Target: ferroxidase from Saccharomycetales: MGSMMSTRFESIASSTTGQNIPESVLNLKQDDYRRLADDTLELISTDLEDFFEDKNILDADVENSAGILTINTTKGIYVINKQPPNKQLWLSSPLSGPKRFDYLDKQWKCMRNNRKLYDILKEEVNQIFGDFQFSEEF
Starting binder, a nanobody (each chain is numbered sequentially as shown): QVQLQESGGGLVQAGGSLRLSCAASGSISRILASGWYRQAPGKEREFVAAITSRGRTTYADSVKGRFTISRDNAKNTVYLQMNSLKPEDTAVYYCAVVTDGGSLERYWGQGTQVTVSS

Here is the predicted structure of the unmutated complex.
């Protein structure tokens, strides 16, 4: 009944409650979003796989499948997934809670606090394991 | 919105087995990942096992080969089969899930006591 309207409003309102959606987010094409989001998840997955292997970390794991990236750590399970209707990436962090990111200025940024997904993950992975860096910013 | 109910805990002799269940109810659209954690008295909560929506599993070193995580998607239930139990496994066991129901919310159960006597 109001499902389509609710989903549409929920997606937009949840990402930018009380704020205008940035023009760059509104102009991002779905094909470009899909490529950027998929590339970001693959980069995170590949860098973490290499890191866990290089450090011989056996009680952590990363899986990237069907637009859902899962990181199993001793502090909990991270989930990052694509949200195509609003062209976002969403994060559930066991350390810092849920966050949503728009693609702005060639980076995934949370509009509420201007934090980058790159910085949050780098800081938290270093907090859990130490001595980690990504191969690229995102 | 989502409630988690653990069951299956209890008192067991060393070398014995228990099967824990964690049933999710409420406004559940999709569970993306599930896990078991435990906390012994005077210790911090520690990871035990996790399973993703695709069935990939991860275990803490202390339980590998003895514990098996599994789930039944139709029942929104995750299980922990605990074999060859040791007194060191004595703890309150908690389940946790991450769902995709309009946000990526993390939910924790209330916990179930497992006591392994020698």
């Amino acid at each position: 009944m109001g499902s389509m309207m609710s989903t549409r409003f929920e997606s937009i309102a949840s990402s930018t409650t009380g704020q205008n959606i940035p023009e760059s987010v509104l102009n991002l094409k779905q094909d470009d979003y899909r490529r950027l989001a998929d590339d970001t998840l693959e980069l995170i997955s590949t860098d973490l796989e290499d890191f866990f292997e290089d450090k011989n970390i056996l009680d952590a794991d990363v899986e990237n499948s069907a637009g859902i990236l899962t990181i199993n750590t001793t502090k909990g399970i991270y989930v990052i997934n694509k949200q195509p209707p609003n062209k976002q990436l969403w994060l559930s962090s066991p350390l810092s809670g849920p966050k949503r990111f728009d693609y702005l200025d060639k980076q995934w940024k949370c509009m509420r606090n201007n934090r980058k997904l790159y910085d949050i993950l780098k800081e938290e992975v270093n907090q859990i394991f130490g001595d980690f860096q990504f191969s690229e910013e995102f | 919105q989502v409630q988690l109910q653990e069951s299956g805990g209890g008192l067991v002799q060393a070398g014995g087995s228990l099967r824990l269940s964690c049933a999710a109810s409420g406004s559940i659209s999709r569970i993306l990942a599930s896990g078991w954690y435990r906390q012994a008295p005077g210790k911090e909560r520690e990871f035990v096992a996790a399973i993703t929506s695709r069935g990939r599993t991860t275990y803490a070193d202390s339980v590998k080969g003895r514990f098996t995580i599994s789930r039944d998607n139709a029942k929104n239930t995750v299980y922990l089969q605990m074999n060859s139990l040791k007194p060191e496994d004595t703890a309150v066991y908690y389940c946790a899930v991450v769902t995709d129901g309009g946000s990526l919310e993390r939910y924790w159960g209330q916990g179930t006591q497992v006591t392994v006597s020698s």

All structures and outcomes here were computed: each effect is an interface score from a structure prediction model, and no experiment has confirmed any of them.

## Step 1: E105->D

Binding to the target was examined for the E105->D variant, and the predicted result was parity with the incumbent, which was kept. E105 sits in CDR3 and had no lasting contact with the target; D105 had none either. The edit shortened an acidic side chain and kept its charge, which probably explains the small effect. Nearby, the binder's R106 picked up a hydrogen bond to target S92, with no visible benefit.

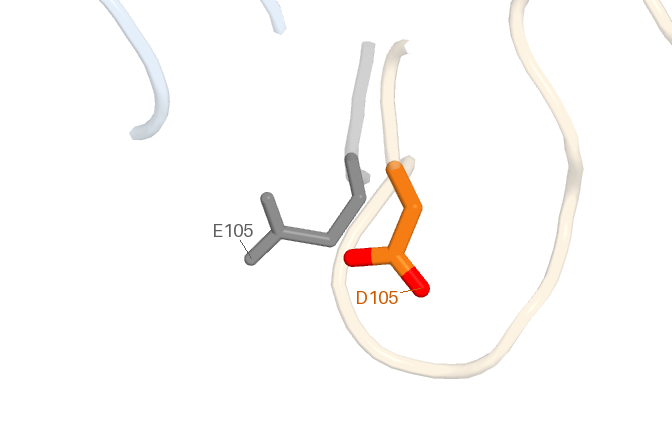
Close-up of E105->D, with the old side chain gray and the new one orange; target residues would be blue, but none is close enough to be drawn. The close-ups each come from a single predicted structure, whose polar contacts are dashed; some don't hold up in repeat predictions, and the text doesn't count them.

## Step 2: T58->R + T99->V

With T58->R + T99->V included, the binder was predicted to track the incumbent closely, so the incumbent stayed. T58, in CDR2, had contacted target N72 and hydrogen-bonded to it. R58 turned to target D61 instead and formed a salt bridge, a natural pairing of opposite charges. T99, in CDR3, touched nothing steadily before or after. Elsewhere, binder Y37 gained contacts with target I77, while A50 lost its contact with I77 and R54 its contact with E63. These losses may have offset the new salt bridge.

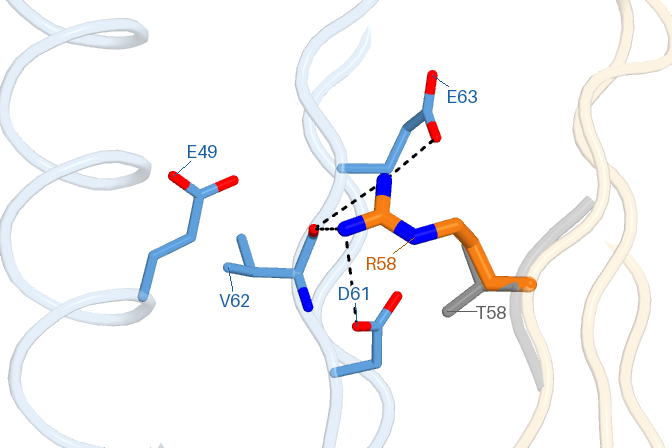
Close-up of T58->R, with the old binder laid onto the new pose and target residues E49, D61, V62 and E63 drawn.

## Step 3: R54->V

I'd call R54->V neutral for binding the target, as far as the prediction goes; the incumbent was not replaced. R54, in CDR2, had lain against target E63 and hydrogen-bonded to S65. V54 kept only slight contact with both, since valine's side chain can neither hydrogen-bond nor carry charge. That the outcome held level suggests the arginine's contacts were contributing little here. Binder Y37 also gained a hydrogen bond to the backbone of target I77, which may have helped to compensate.

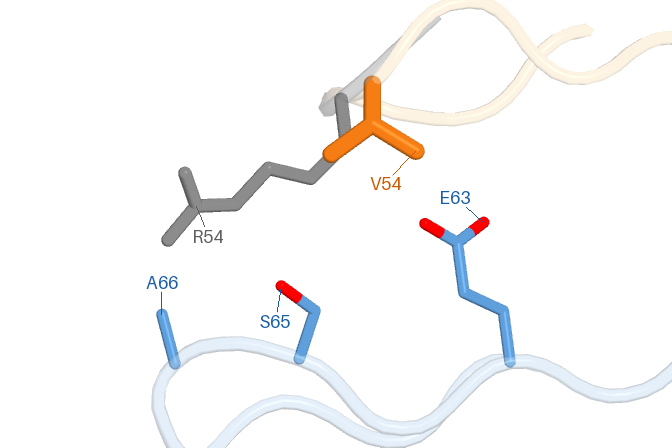
Close-up of R54->V, with target residues E63, S65 and A66 drawn.

## Step 4: R106->D

Per the run, R106->D appeared to compromise predicted binding severely, and the incumbent stayed. In CDR3, R106 had hydrogen-bonded to the backbone of target I77 and rested against P94. The model gave no reliable placement for the variant, so D106 has no contacts that can be read. The edit replaced a long, positively charged side chain with a short, negative one, and that reversal of charge is a plausible cause.

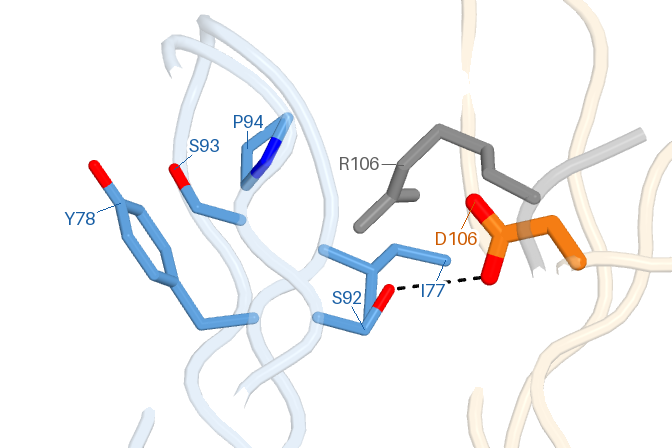
Close-up of R106->D, with target residues I77, Y78, S92, S93 and P94 drawn.

## Step 5: D100->N + L104->Y

Binding to the target was examined for the D100->N + L104->Y variant, and the predicted result was a large loss relative to the incumbent, which was retained. Both positions are in CDR3. D100 had hydrogen-bonded to target N81. L104 had been the busiest contact in the loop, covering target V79, N81, W90, L91 and S92, with a backbone hydrogen bond to S92. No trustworthy pose came back for the variant. Tyrosine is bulkier and more polar than leucine, so it may have suited this largely greasy patch poorly, but the pair was tested together and the blame cannot be divided.

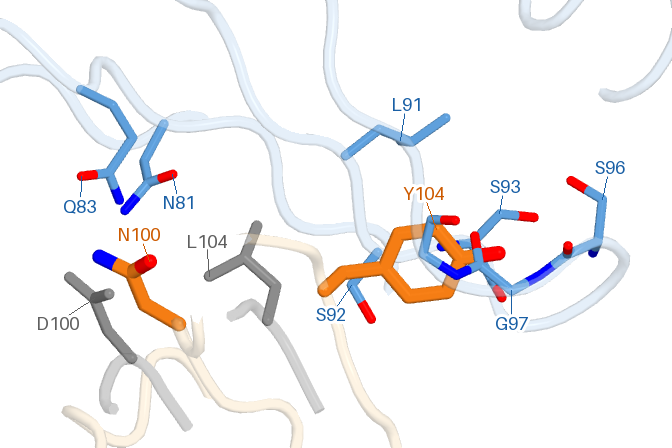
Close-up of L104->Y and D100->N, with the variant laid onto the earlier design's pose and target residues N81, Q83, L91, S92, S93, S96, G97 and P98 drawn.

## Step 6: G102->N

As long as G102->N was included, the binder was expected to track the incumbent closely, and the incumbent was kept. G102, in CDR3, had only grazed target W90. N102 formed a hydrogen bond to target R100, as a polar residue can. The contacts do not show why this extra bond brought no predicted gain.

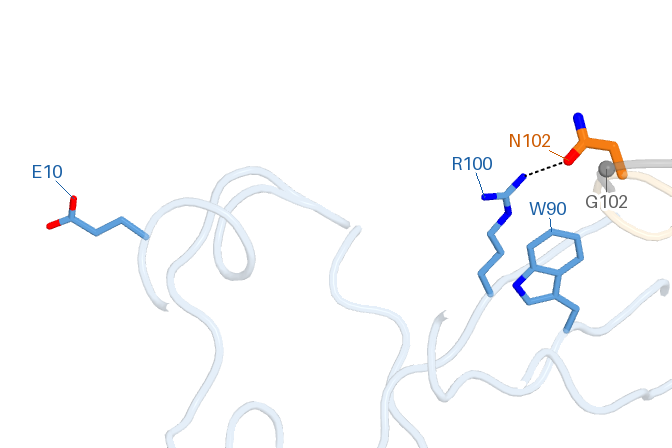
Close-up of G102->N, with target residues E10, W90 and R100 drawn.

## Step 7: L32->E + A50->L + T58->K + R106->I

I'd call L32->E + A50->L + T58->K + R106->I a clear loser for binding the target, by prediction, and the incumbent stayed. L32 in CDR1 had covered target I68, A50 in CDR2 had touched I77, T58 had bonded to N72, and R106 had reached the backbone of I77. With four edits at once the model found no dependable pose, so no replacement contacts can be described. Putting a charged glutamate where leucine met isoleucine is an obvious mismatch, but nothing here isolates it from the other three.

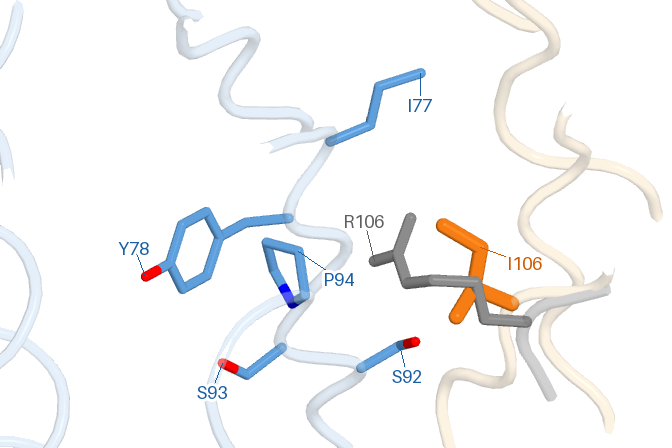
Close-up of R106->I, with the variant laid onto the earlier design's pose and target residues I77, Y78, S92, S93 and P94 drawn.

## Step 8: S103->G

Per the run, S103->G appeared to boost predicted binding, and this variant became the incumbent. S103, in CDR3, had only brushed target W90 and R100; G103 brushed W90 and P98. The contacts hardly changed, so they do not account for the gain. Removing a small side chain beside the large W90 may have eased the fit of the loop.

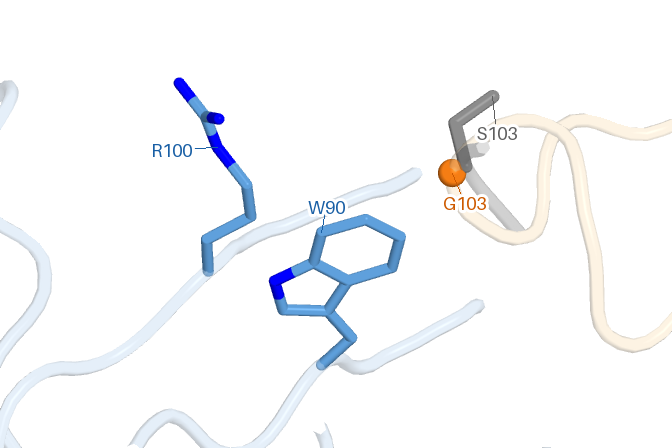
Close-up of S103->G, with target residues W90 and R100 drawn.

## Step 9: A33->L

Binding to the target was examined for the A33->L variant, and the predicted result was a large loss relative to the incumbent, which was kept. A33, in CDR1, had touched target I77. L33 reached both I77 and V79, but binder V98 gave up its own contact with V79. The larger side chain thus seems to have displaced a neighbor rather than added to the interface, though that swap alone hardly explains so large a drop.

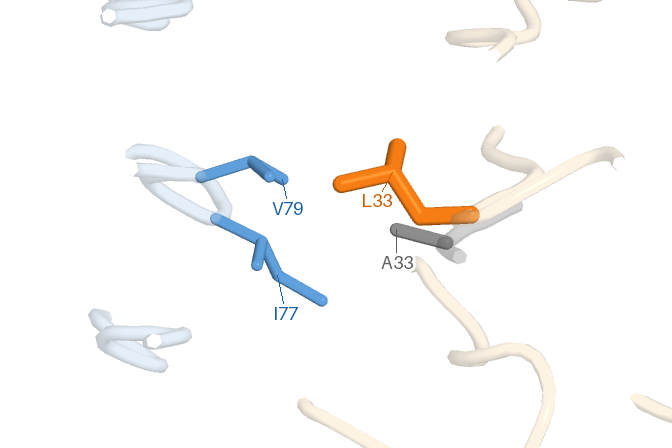
Close-up of A33->L, with target residues I77 and V79 drawn.

## Step 10: A50->F

As long as A50->F was included, the binder was predicted to underperform the incumbent, which stayed in place. A50, in CDR2, had rested on target I77; F50 covered both N72 and I77. The binder shifted on the target: E44 gained a salt bridge with target K75, while F47 moved off K75 and G76 and T58 lost N72. Phenylalanine's bulk probably forced this rearrangement, and the new contacts did not make up for it.

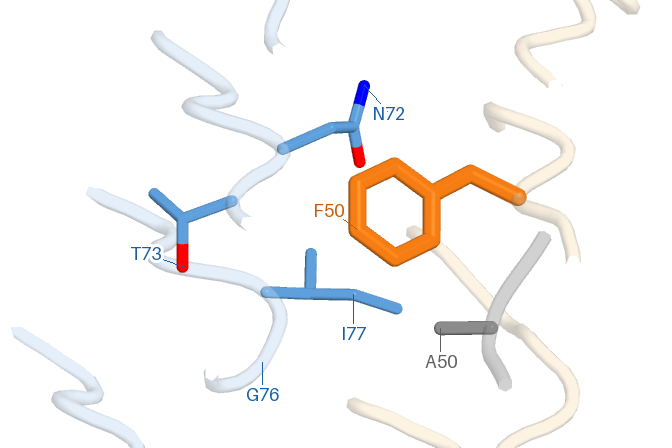
Close-up of A50->F, with target residues N72, T73, G76 and I77 drawn.

## Step 11: G103->I

I'd call G103->I a heavy loser for binding the target, as predicted, and the incumbent held. G103 had only skimmed target W90 and P98, whereas I103 pressed firmly against W90. Binder T52 also gained a hydrogen bond to target E63, but binder K64 lost its salt bridge with D59. More contact with W90 did not mean better predicted binding; the branched side chain was probably too large for this spot.

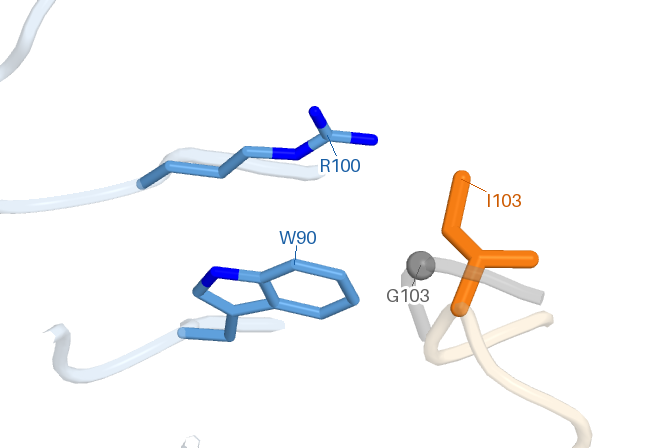
Close-up of G103->I, with target residues W90 and R100 drawn.

## Step 12: R54->S + E105->D

Per the run, R54->S + E105->D appeared to boost predicted binding, and the pair was carried forward as the new incumbent. R54 had formed a salt bridge with target E63 and also touched S65. S54 kept a hydrogen bond to E63, showing that a short polar side chain can still serve this acidic residue. At 105, aspartate touched target P98 more lightly than glutamate had. Binder R56 gained a hydrogen bond to target T70, which may have contributed. E105->D had been neutral alone on the starting design, which points toward R54->S without proving it.

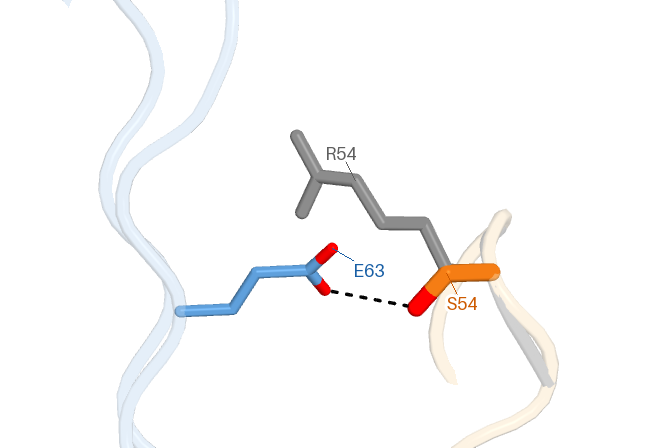
Close-up of R54->S, with the old binder laid onto the new pose and target residue E63 drawn.

## Step 13: G102->N

Binding to the target was examined for the G102->N variant, now on the updated incumbent, and the predicted result was a gain, so it was carried forward. G102 had no steady target contact, and N102 made only a light one with W90. Meanwhile, binder R106 lost its hydrogen bond to the backbone of I77 and its contact with P94. The listed contacts therefore do not explain the gain. The same edit had been neutral on the starting design, so its value seems to depend on the surrounding sequence.

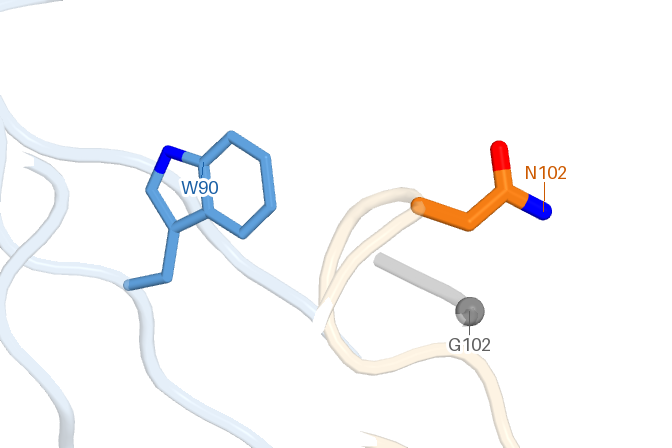
Close-up of G102->N, with target residue W90 drawn.

## Step 14: S29->G + T58->H

As long as S29->G + T58->H was included, the binder was predicted to underperform the incumbent by a wide margin, and the incumbent stayed. S29, in CDR1, had no steady contact in either form. T58 had touched target N72, T73 and I77 and hydrogen-bonded to the backbone of T73; H58 met D61 instead. The pose shifted, with F47 leaving K75 and G76 and T52 leaving I77. Those lost contacts may have outweighed the new ones from Y37 and E44.

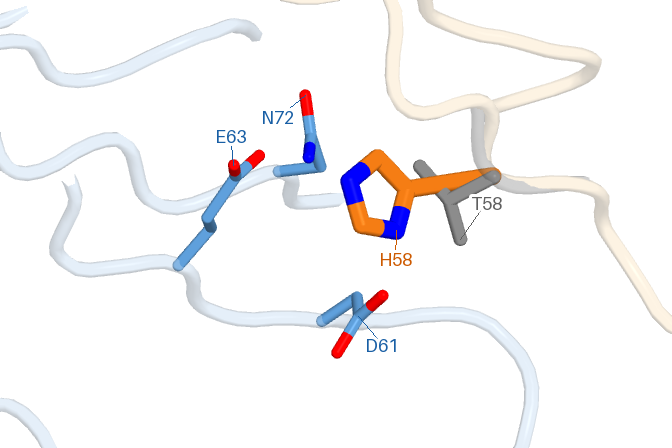
Close-up of T58->H, with the old binder laid onto the new pose and target residues D61, E63 and N72 drawn.

## Step 15: S29->G + T58->H + T99->I + R106->G

I'd call S29->G + T58->H + T99->I + R106->G a winner for binding the target, by prediction, and it became the incumbent. H58 touched target A60 and D61 and hydrogen-bonded to the backbone of L58. R106 had only grazed the target, while G106 made a backbone hydrogen bond to S92. Positions 29 and 99 still had no steady contact. The pose moved again, and binder Y37 gained hydrogen bonds to the backbones of T73 and G76. Since the first two edits had failed without the others, T99->I and R106->G together appear to have changed the result, but their shares cannot be separated.

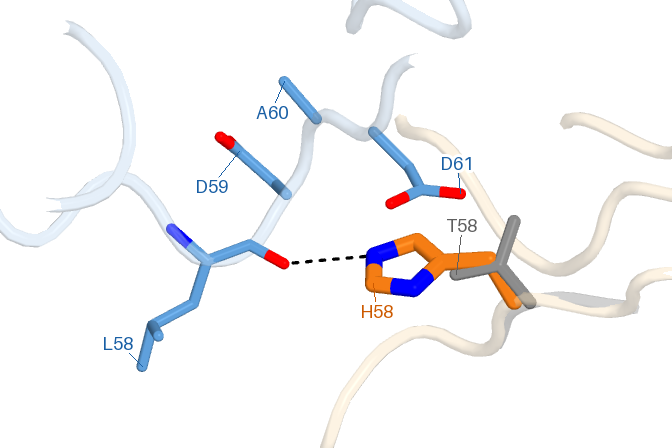
Close-up of T58->H, with the old binder laid onto the new pose and target residues L58, D59, A60 and D61 drawn.

## Step 16: L104->W

Per the run, L104->W appeared to compromise predicted binding severely, and the incumbent was kept. L104 had covered target V79, W90, L91 and S92. W104 held V79 and W90 and added N81, but lost L91 and S92, and binder L32 came away from I68. Tryptophan is greasy too, so size is the likelier problem.

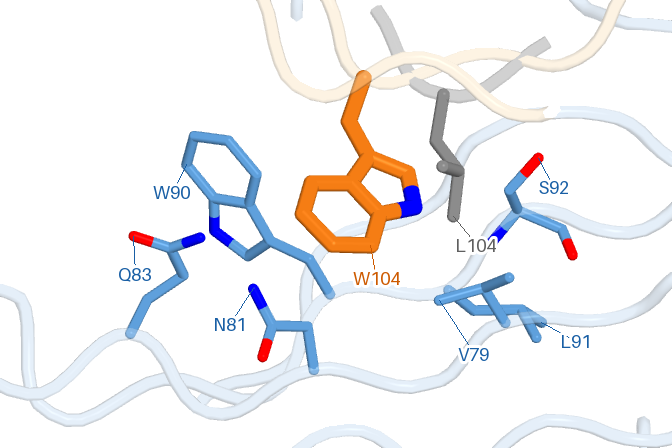
Close-up of L104->W, with target residues V79, N81, Q83, W90, L91 and S92 drawn.

## Final design

The best design overall was the one from step 15, predicted to bind far better than the starting binder, with a confidently modelled interface: QVQLQESGGGLVQAGGSLRLSCAASGSIGRILASGWYRQAPGKEREFVAAITSSGRTHYADSVKGRFTISRDNAKNTVYLQMNSLKPEDTAVYYCAVVIDGNGLDGYWGQGTQVTVSS

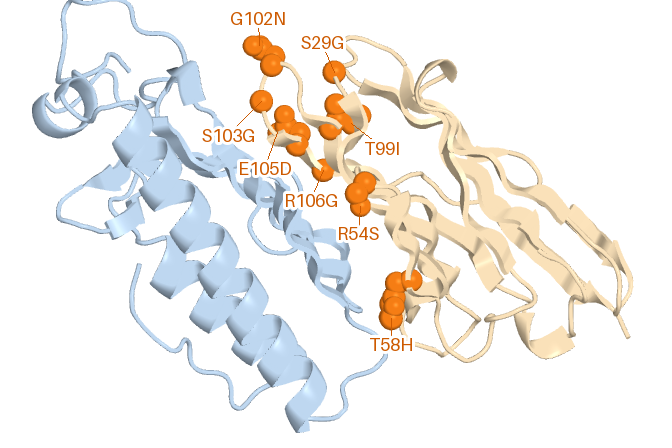
The whole final complex, with the target pale blue, the binder pale orange, and the side chains that differ from the start shown as orange spheres.

## What this target wants from a binder

The predictions favor a compact, greasy center with polar contacts around it. L104 anchored the center against target V79, W90, L91 and S92. Tryptophan there was predicted to be far worse, as was tyrosine, though the latter was tested alongside D100->N. L32 against I68 and V98 against I77 and V79 completed the greasy contacts.

Small residues are favored at 33, 50 and 103. Leucine at 33, phenylalanine at 50 and isoleucine at 103 all lost ground despite touching more of the target, so added contact is a poor guide where space is short. Glycine was the best residue tried at 103.

Toward target D61 and E63, polar or positively charged side chains are favored. R56 paired with D61 and was never varied. At 54, serine kept a hydrogen bond to E63 in a winning pair, while valine was merely neutral. At 58, histidine helped only in company with T99->I and R106->G; arginine, tested with T99->V, was neutral.

At 106, aspartate is best avoided, while glycine worked within the winning combination. Asparagine at 102 was neutral or helpful depending on the background, so edits in this loop are best retested whenever their neighbors change.